Tuning a minibinder against a Leptospira lumazine-binding family protein

The target, a lumazine-binding family protein from Leptospira or possibly one domain of it, has this sequence: MADLLSSTSDMDKAELQSLVAKFVKGGDEQNVEILDDVLHPDYRITFAFPGETKVTILNREVYLQMLRDKKLGGRKRDTTIEDISIRGNVAVVRAKLQSPVMRFNIFFSFINTGSGWKLISDLPFAEMIG

The starting design is a 75-residue minibinder: MSKRLRKLIAEFRREFSKASSRNVEFVLQYLEKEFGGNDEEYEKYLREIVEKAKKNPGRDKREVREEIMLQFFIH

The predicted pose of the binder on its target:
């Protein structure tokens, strides 16, 4: 019984880790085709620039278009998964992404649509290393 | 740091300081960490930003700032 429950949770966690890796790879390589299967149709990223309280929200189409236009992404980042919390068909993955200059602490929110997990939002905290 | 790069940094500050001095300093700190010690690459990237802003003064200053911030800040 414990092994079956652990196996089920382990499969979900592996899928979530793979989706985070694909999200990072899609951004780093500016390859929107990688993101087609990662992003939920209603995906949004929500953030504030350093030292500001004003919130910026980019929806899926704007985010993907900025990657196509090379206005977003394009830096190699190393990913560390710090925590995965799953409750039914929703999950949060806390991760650290790091480039030579920037560190990102991100809360990734996922939903399982019945056909698999999809990234529906992320909330990054970004800071310069050093 | 070359004299040419120092002049370009001063020009960048003049072009963008009224929009947001905090974001100007963030950009310069980023470029120093990324390209410090490589004046040629630092100058090339910064010149591209300044020249784009000059060609489209009203919109491109904010868009250039946001483009830099998004390219490195979100990813």
């Amino acid at each position: 019984m414990a092994d079956l429950l652990s196996s089920t949770s382990d499969m979900d966690k592996a899928e979530l880790q793979s989706l985070v890796a694909k999200f990072v790879k899609g951004g780093d390589e500016q390859n929107v085709e990688i993101l087609d299967d990662v992003l939920h149709p209603d995906y949004r990223i929500t953030f504030a620039f350093p030292g500001e309280t004003k919130v910026t929200i980019l929806n899926r189409e704007v985010y993907l278009q900025m990657l196509r236009d090379k206005k977003l992404g394009g830096r190699k980042r190393d990913t560390t998964i710090e925590d995965i919390s799953i409750r039914g068909n929703v999950a949060v993955v806390r991760a650290k992404l790091q480039s030579p200059v920037m560190r990102f602490n991100i809360f990734f929110s996922f939903i399982n649509t019945g056909s698999g997990w999809k990234l529906i939002s992320d909330l990054p905290f970004a800071e310069m290393i050093g | 740091m070359s004299k040419r790069l120092r002049k370009l940094i001063a020009e960048f500050r003049r072009e963008f300081s009224k929009a947001s001095s905090r974001n100007v300093e963030f950009v310069l700190q980023y470029l120093e960490k990324e390209f410090g010690g490589n004046d040629e690459e630092y100058e090339k990237y910064l010149r591209e930003i300044v020249e784009k802003a000059k060609k489209n003064p009203g919109r491109d200053k904010r868009e250039v700032r946001e483009e830099i911030m998004l390219q490195f800040f979100i990813h």

The site is largely hydrophobic. The binder's second helix lies against target P50, V101, M102 and M128. Its fourth helix meets target F47, F49 and M66, and its last two residues reach toward target Y63 and L72.

Every structure and binding effect here is computed rather than measured. Each round mutates the baseline, the best design so far, and is compared with it. Mutations are always in the binder, and target residues are labelled as such.

Round 1 is Q29->R, and predicted binding stays level. The helix 2 glutamine rests on target M128. Arginine keeps that contact and adds a hydrogen bond to the backbone of target G130, but this bond at the chain's end seems to be worth little. The baseline is unchanged.

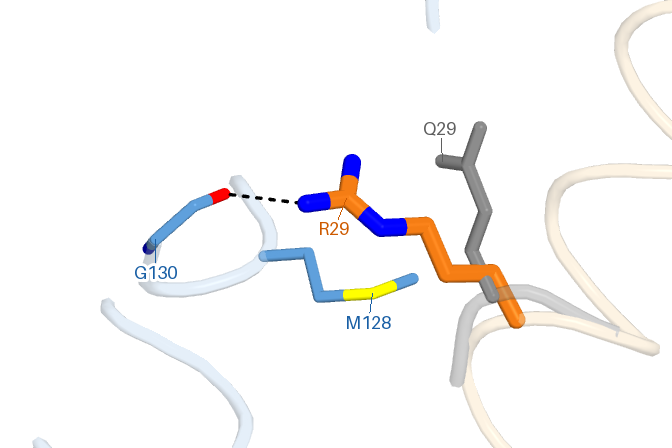
Q29->R beside target M128 and G130, with the old side chain in gray, the new one in orange and target residues in blue. Only one of the repeated predictions is pictured each time, with dashes for its possible hydrogen bonds; the text goes by what most predictions agree on, which may be fewer bonds.

Round 2 tests Q29->L, and the computed call is neutral. Leucine also sits on target M128, with small contact shifts elsewhere. Polar, charged and hydrophobic side chains all seem able to cover this methionine, and Q29 stays.

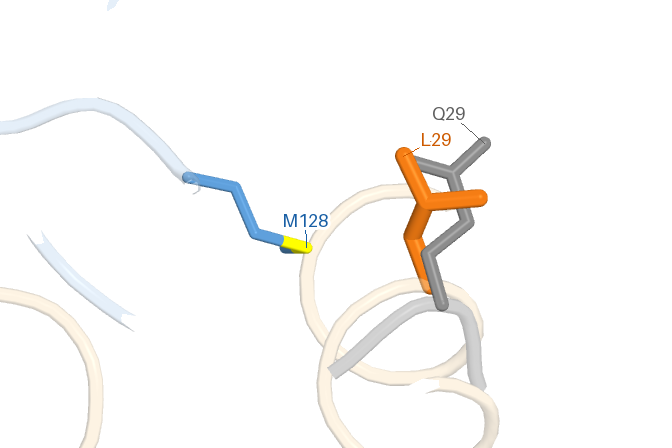
Q29->L next to target M128.

In round 3, E67->Q is predicted to leave binding as it is. The helix 4 glutamate lies against target K71, which the uncharged glutamine only grazes. That contact appears dispensable at this stage, and the baseline holds.

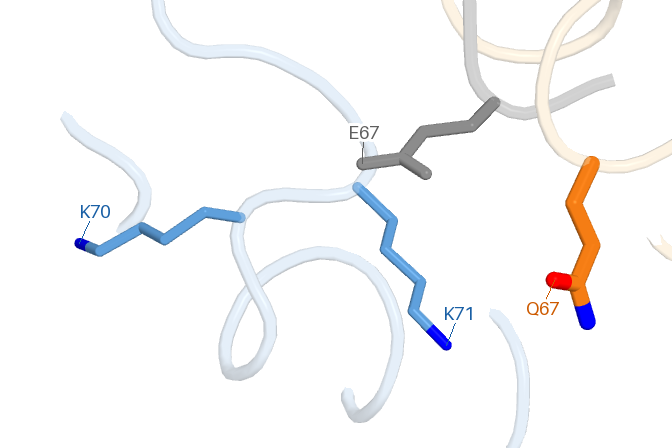
E67->Q with target K70 and K71.

Round 4 brings R22->S, which on this prediction makes binding no different. The helix 2 arginine leans on target G51, while the short serine just brushes target P50. The long side chain seems to add little, though it stays in place.

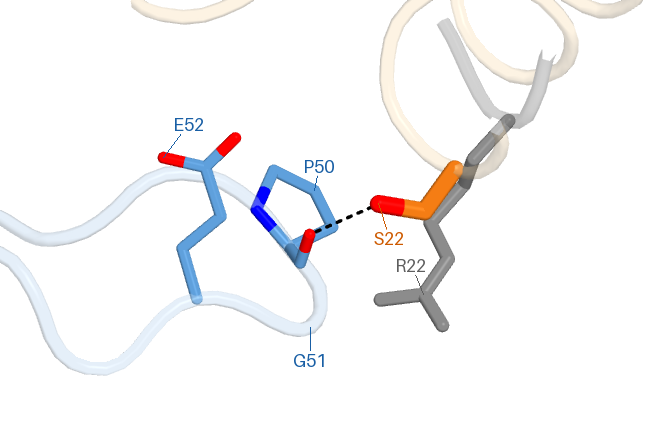
R22->S near target P50, G51 and E52.

With F26->R in round 5, modelled binding holds steady. The helix 2 ring touches target P50, M102 and M128. Arginine gives up the methionines, keeps the proline and hydrogen bonds to its backbone. Together with a rearrangement around binder H75, this may offset the lost packing. F26 remains.

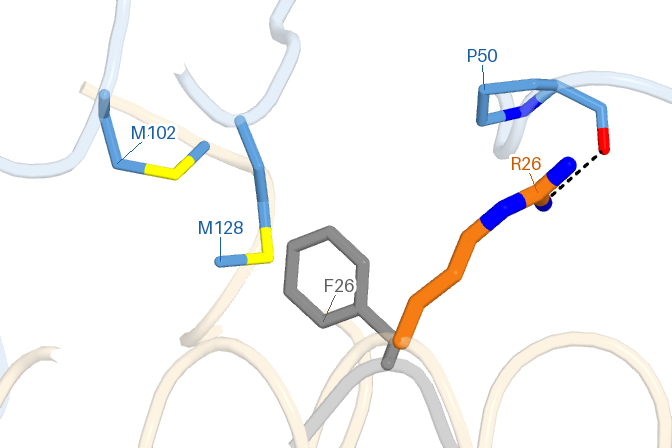
F26->R among target P50, M102 and M128.

Round 6 evaluates E67->A, and the prediction is neutral. Alanine loses target K71 and scarcely reaches target M66. As with glutamine, this design seems to manage without the glutamate, and nothing is carried forward.

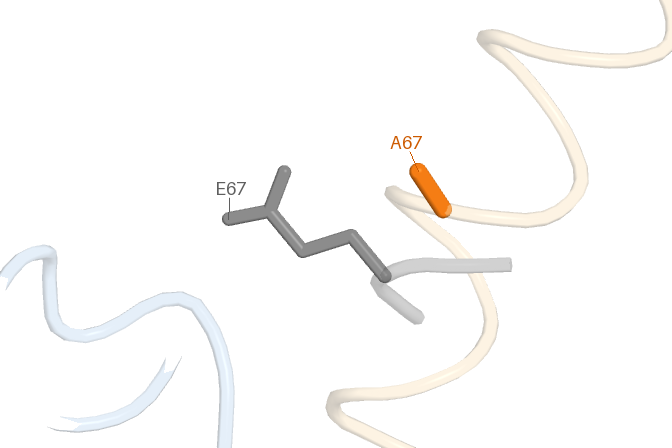
E67->A, with the old binder laid onto the new pose and no target residue close enough to draw.

Round 7 is F73->L, whose computed effect is to leave binding where it was. The helix 4 phenylalanine spans target F47, A48, F49, P50 and A126. Leucine keeps only F49 and P50 of these, while binder L70 picks up target L58. A smaller hydrophobic group may be enough here, but the baseline keeps F73.

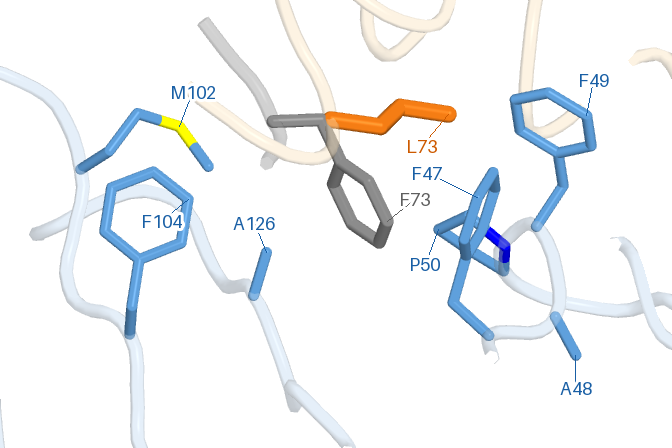
F73->L with target F47, A48, F49, P50 and A126.

In round 8, R22->K is expected to make no difference to binding. Lysine keeps the charge but makes only glancing contact with target P50 and G51. Like the serine result, this suggests a tolerant edge position, and R22 stays.

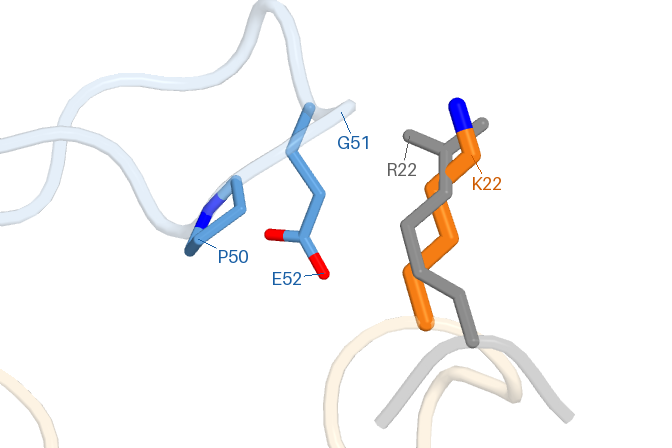
R22->K beside target P50, G51 and E52.

Given Q71->M in round 9, predicted binding is level. The helix 4 glutamine hardly meets target K70 and K71. With methionine, the binder's backbone forms a hydrogen bond to target R75, while binder F73 loses target F47. The two may cancel, and the mutation is set aside.

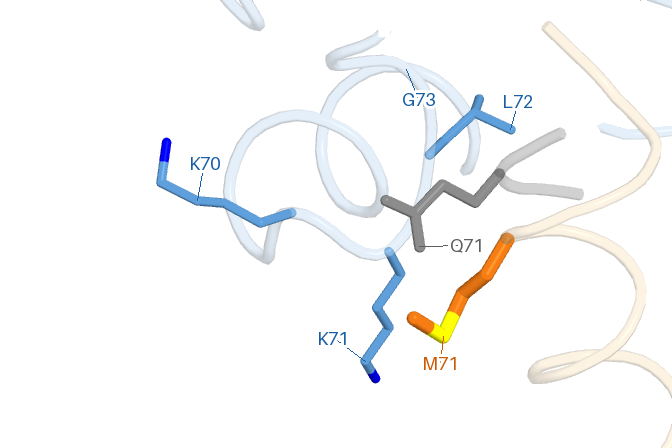
Q71->M near target K70, K71, L72 and G73.

Round 10 tries L70->N, and the computed verdict is neutral. The helix 4 leucine packs against target F47, F49 and M66, and asparagine holds only the methionine. Losing aromatic neighbours would normally cost something, but binder H75 also shifts onto target I45 and F104, which may compensate. The baseline is still the starting design.

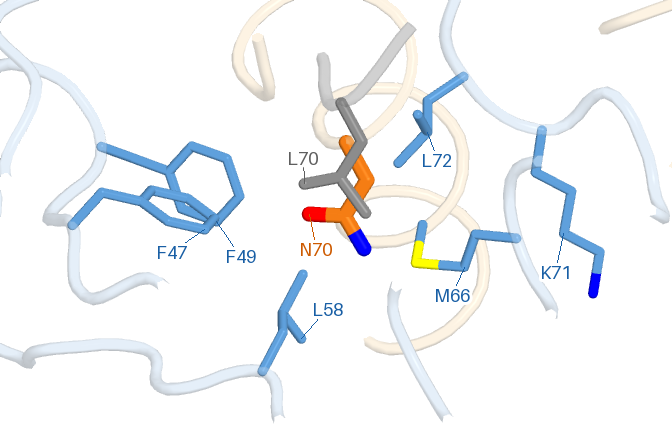
L70->N with target F47, F49, L58 and M66.

Round 11 combines N23->L + H75->P, and the pair is predicted to strengthen binding. In helix 2, N23 grazes target E52, and leucine there finds no lasting partner. At the binder's tip, histidine touches target F23, L72, G73 and R77 and hydrogen bonds to target Y63 and R77. Proline instead settles against target F104, I106 and P124, bonding to target Y63 through its backbone, and binder I74 gains target L58 and Y63.

A compact, nonpolar ring plausibly suits that hydrophobic pocket, but neither mutation is tested alone, so the credit belongs to the pair. Both enter the baseline.

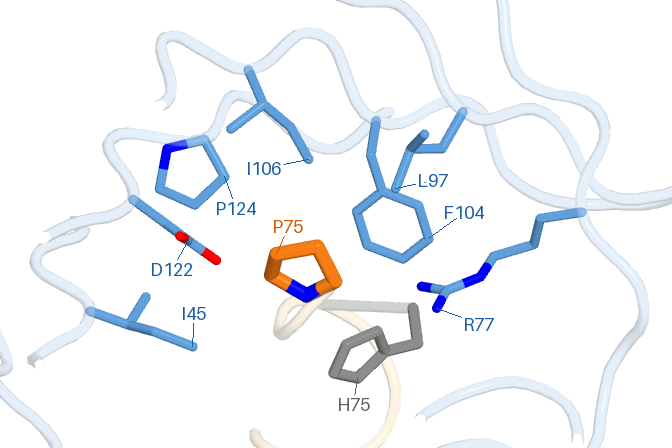
H75->P with target I45, R77, F104, I106 and P124.

Round 12 is M69->A, which on this prediction weakens binding. The helix 4 methionine lies on target F49. Alanine still touches it and also reaches target F47, but binder E66 loses its packing on target F49 and its salt bridge to target K54. Methionine's bulk may help hold this stretch in position, and it is kept.

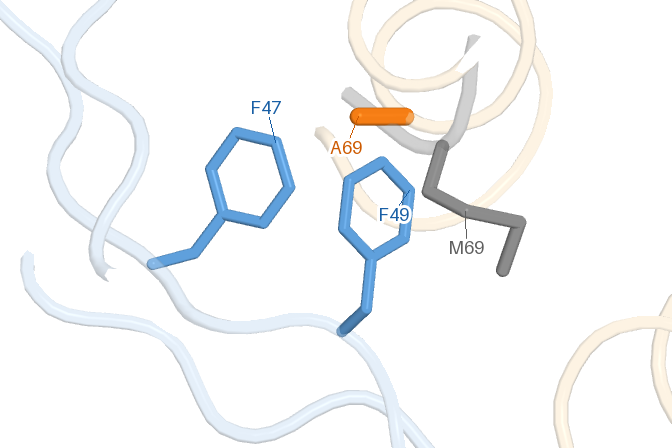
M69->A beside target F47 and F49, with the old binder laid onto the new pose.

With I74->V in round 13, modelled binding drops. This isoleucine in the binder's tail sits among target I45, F47, L58, Y63 and L72. Valine, one carbon smaller, keeps all but target I45. It may fill the hydrophobic space less completely, and I74 stays.

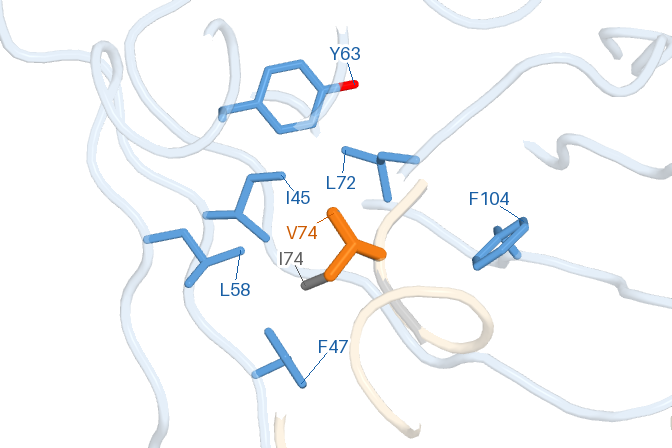
I74->V among target I45, F47, L58, Y63 and L72.

Round 14 evaluates Q71->G, and the predicted effect is favorable. Glutamine and glycine both only skim target K71 and L72, so the contacts change elsewhere. Binder E67 gains packing and a salt bridge with target K71, although binder R59 also nears that lysine's like charge. Binder E66 leaves target F49 and moves away from the like charge of target E52. Removing the side chain, which the methionine swap did not do, may let the helix end settle differently. G71 joins the baseline.

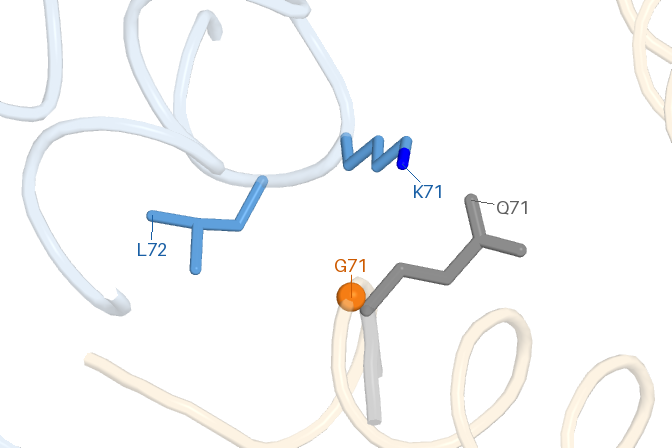
Q71->G next to target K71 and L72.

In round 15, Y30->M is computed to strengthen binding. The helix 2 tyrosine covers target V101 and M102. Methionine touches target V101 and M128, and binder F73 now reaches target M102. A slim, flexible side chain may fit this patch better than a rigid ring and leave room for F73. M30 is carried forward.

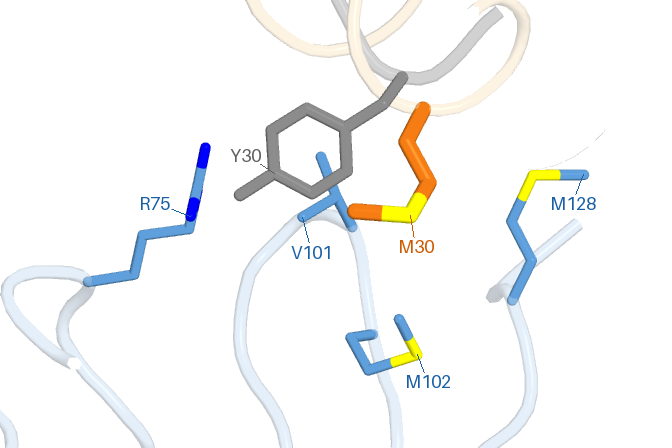
Y30->M with target V101, M102 and M128.

Round 16 pairs E66->D + E67->L, and on this prediction binding is weaker. The two helix 4 glutamates form salt bridges, E66 with target K54 and E67 with target K71. The shorter aspartate has no stable contact, leucine barely reaches target M66, and binder M69 loses target F49. The lost charge pairs are a likely cause, but the mutations cannot be separated, and replacing E67 alone was neutral in the starting design. Both glutamates stay.

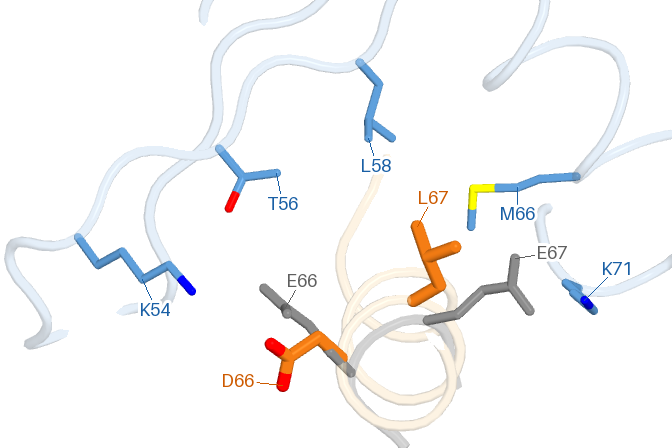
E66->D + E67->L with target K54, M66 and K71.

Given L70->I in round 17, predicted binding rises. Leucine at this point contacts target F47, F49 and T56. Isoleucine keeps both rings and trades the threonine for target L58 and M66. Binder K52 also gains packing and a hydrogen bond to the backbone of target K70, while binder K33 loses its bond to target I129. Since asparagine was tolerated earlier, the gain may reflect shape and seating more than hydrophobicity alone. I70 enters the baseline.

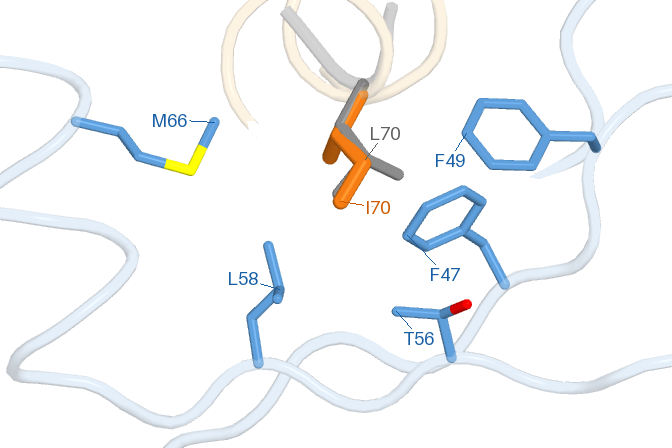
L70->I among target F47, F49, T56, L58 and M66.

Round 18 tests M30->Y, and the computed call is strongly unfavorable. Tyrosine keeps target V101 but swaps target M128 for M102. Farther away, binder K52, E67 and I68 lose their packing on target K70, M66 and K71, respectively. This agrees with round 15 and suggests that the ring disturbs how the whole binder sits. M30 stays.

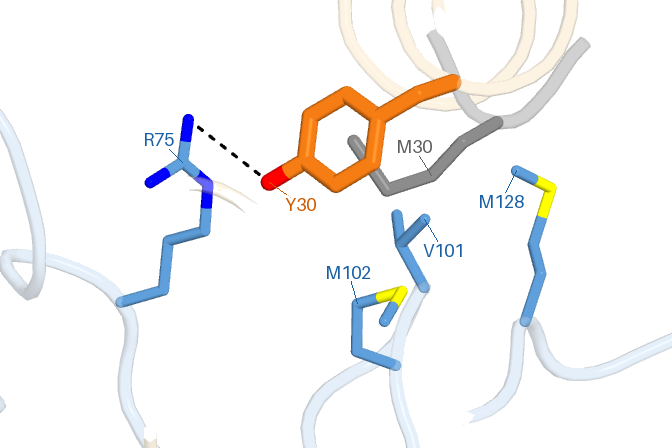
M30->Y beside target V101, M102 and M128.

Round 19 applies I74->V to the current baseline, and it is predicted to weaken binding. Valine keeps isoleucine's contacts with target I45, F47, Y63 and L72 and even adds target L58, so its own partners do not explain the result. Binder K52 and I68 do lose target K70 and K71. Both valine results could reflect a looser fit that shifts the binder, and I74 is retained.

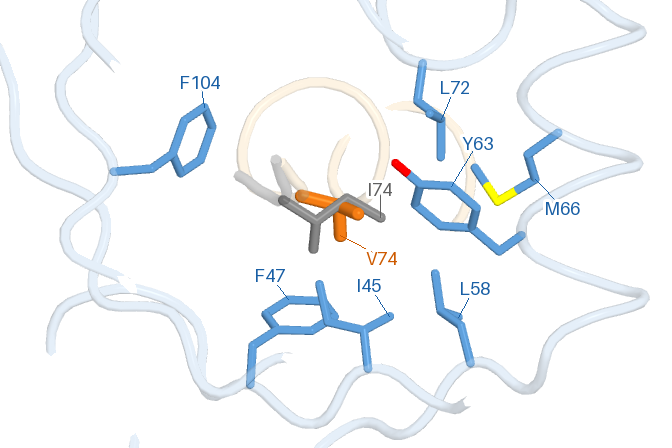
I74->V with target I45, F47, L58, Y63 and L72.

The best design overall comes from round 17 and carries N23->L + Y30->M + L70->I + Q71->G + H75->P. Its predicted binding is far better than the starting design's, and its interface is modelled with confidence.

Its sequence is: MSKRLRKLIAEFRREFSKASSRLVEFVLQMLEKEFGGNDEEYEKYLREIVEKAKKNPGRDKREVREEIMIGFFIP

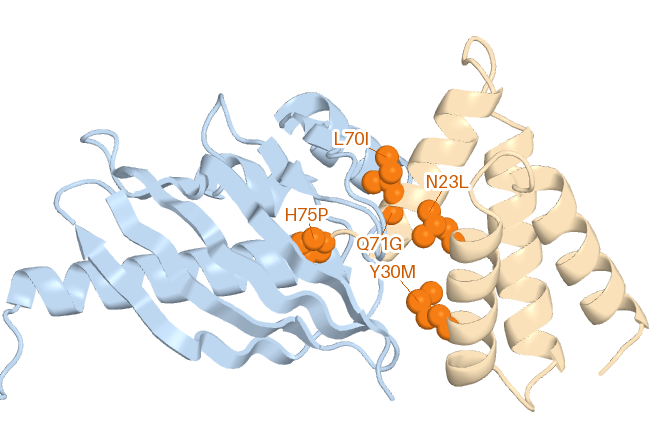
The final complex, with the target in pale blue, the binder in pale orange and the side chains that differ from the start as orange spheres.

The predictions favor a binder that fits closely into this target's hydrophobic surface. That means isoleucine at binder position 70 against target F47, F49, L58 and M66, and isoleucine at 74 against target I45, F47, Y63 and L72. Proline at 75 occupies the pocket of target F104, I106 and P124, and is favored together with leucine at 23, which ends up on target F49. Position 30 prefers methionine over target V101 and M128, position 71 prefers glycine, and position 73 accepts phenylalanine or leucine against target F49 and P50.

Around that core, the predictions favor keeping the glutamates at binder positions 66 and 67, within reach of the target's lysines. Positions 22, 26 and 29 tolerate the substitutions tried, at least in the starting design. What the predictions disfavor is alanine at 69, valine at 74, the combination of aspartate at 66 with leucine at 67 and, most strongly, tyrosine at 30.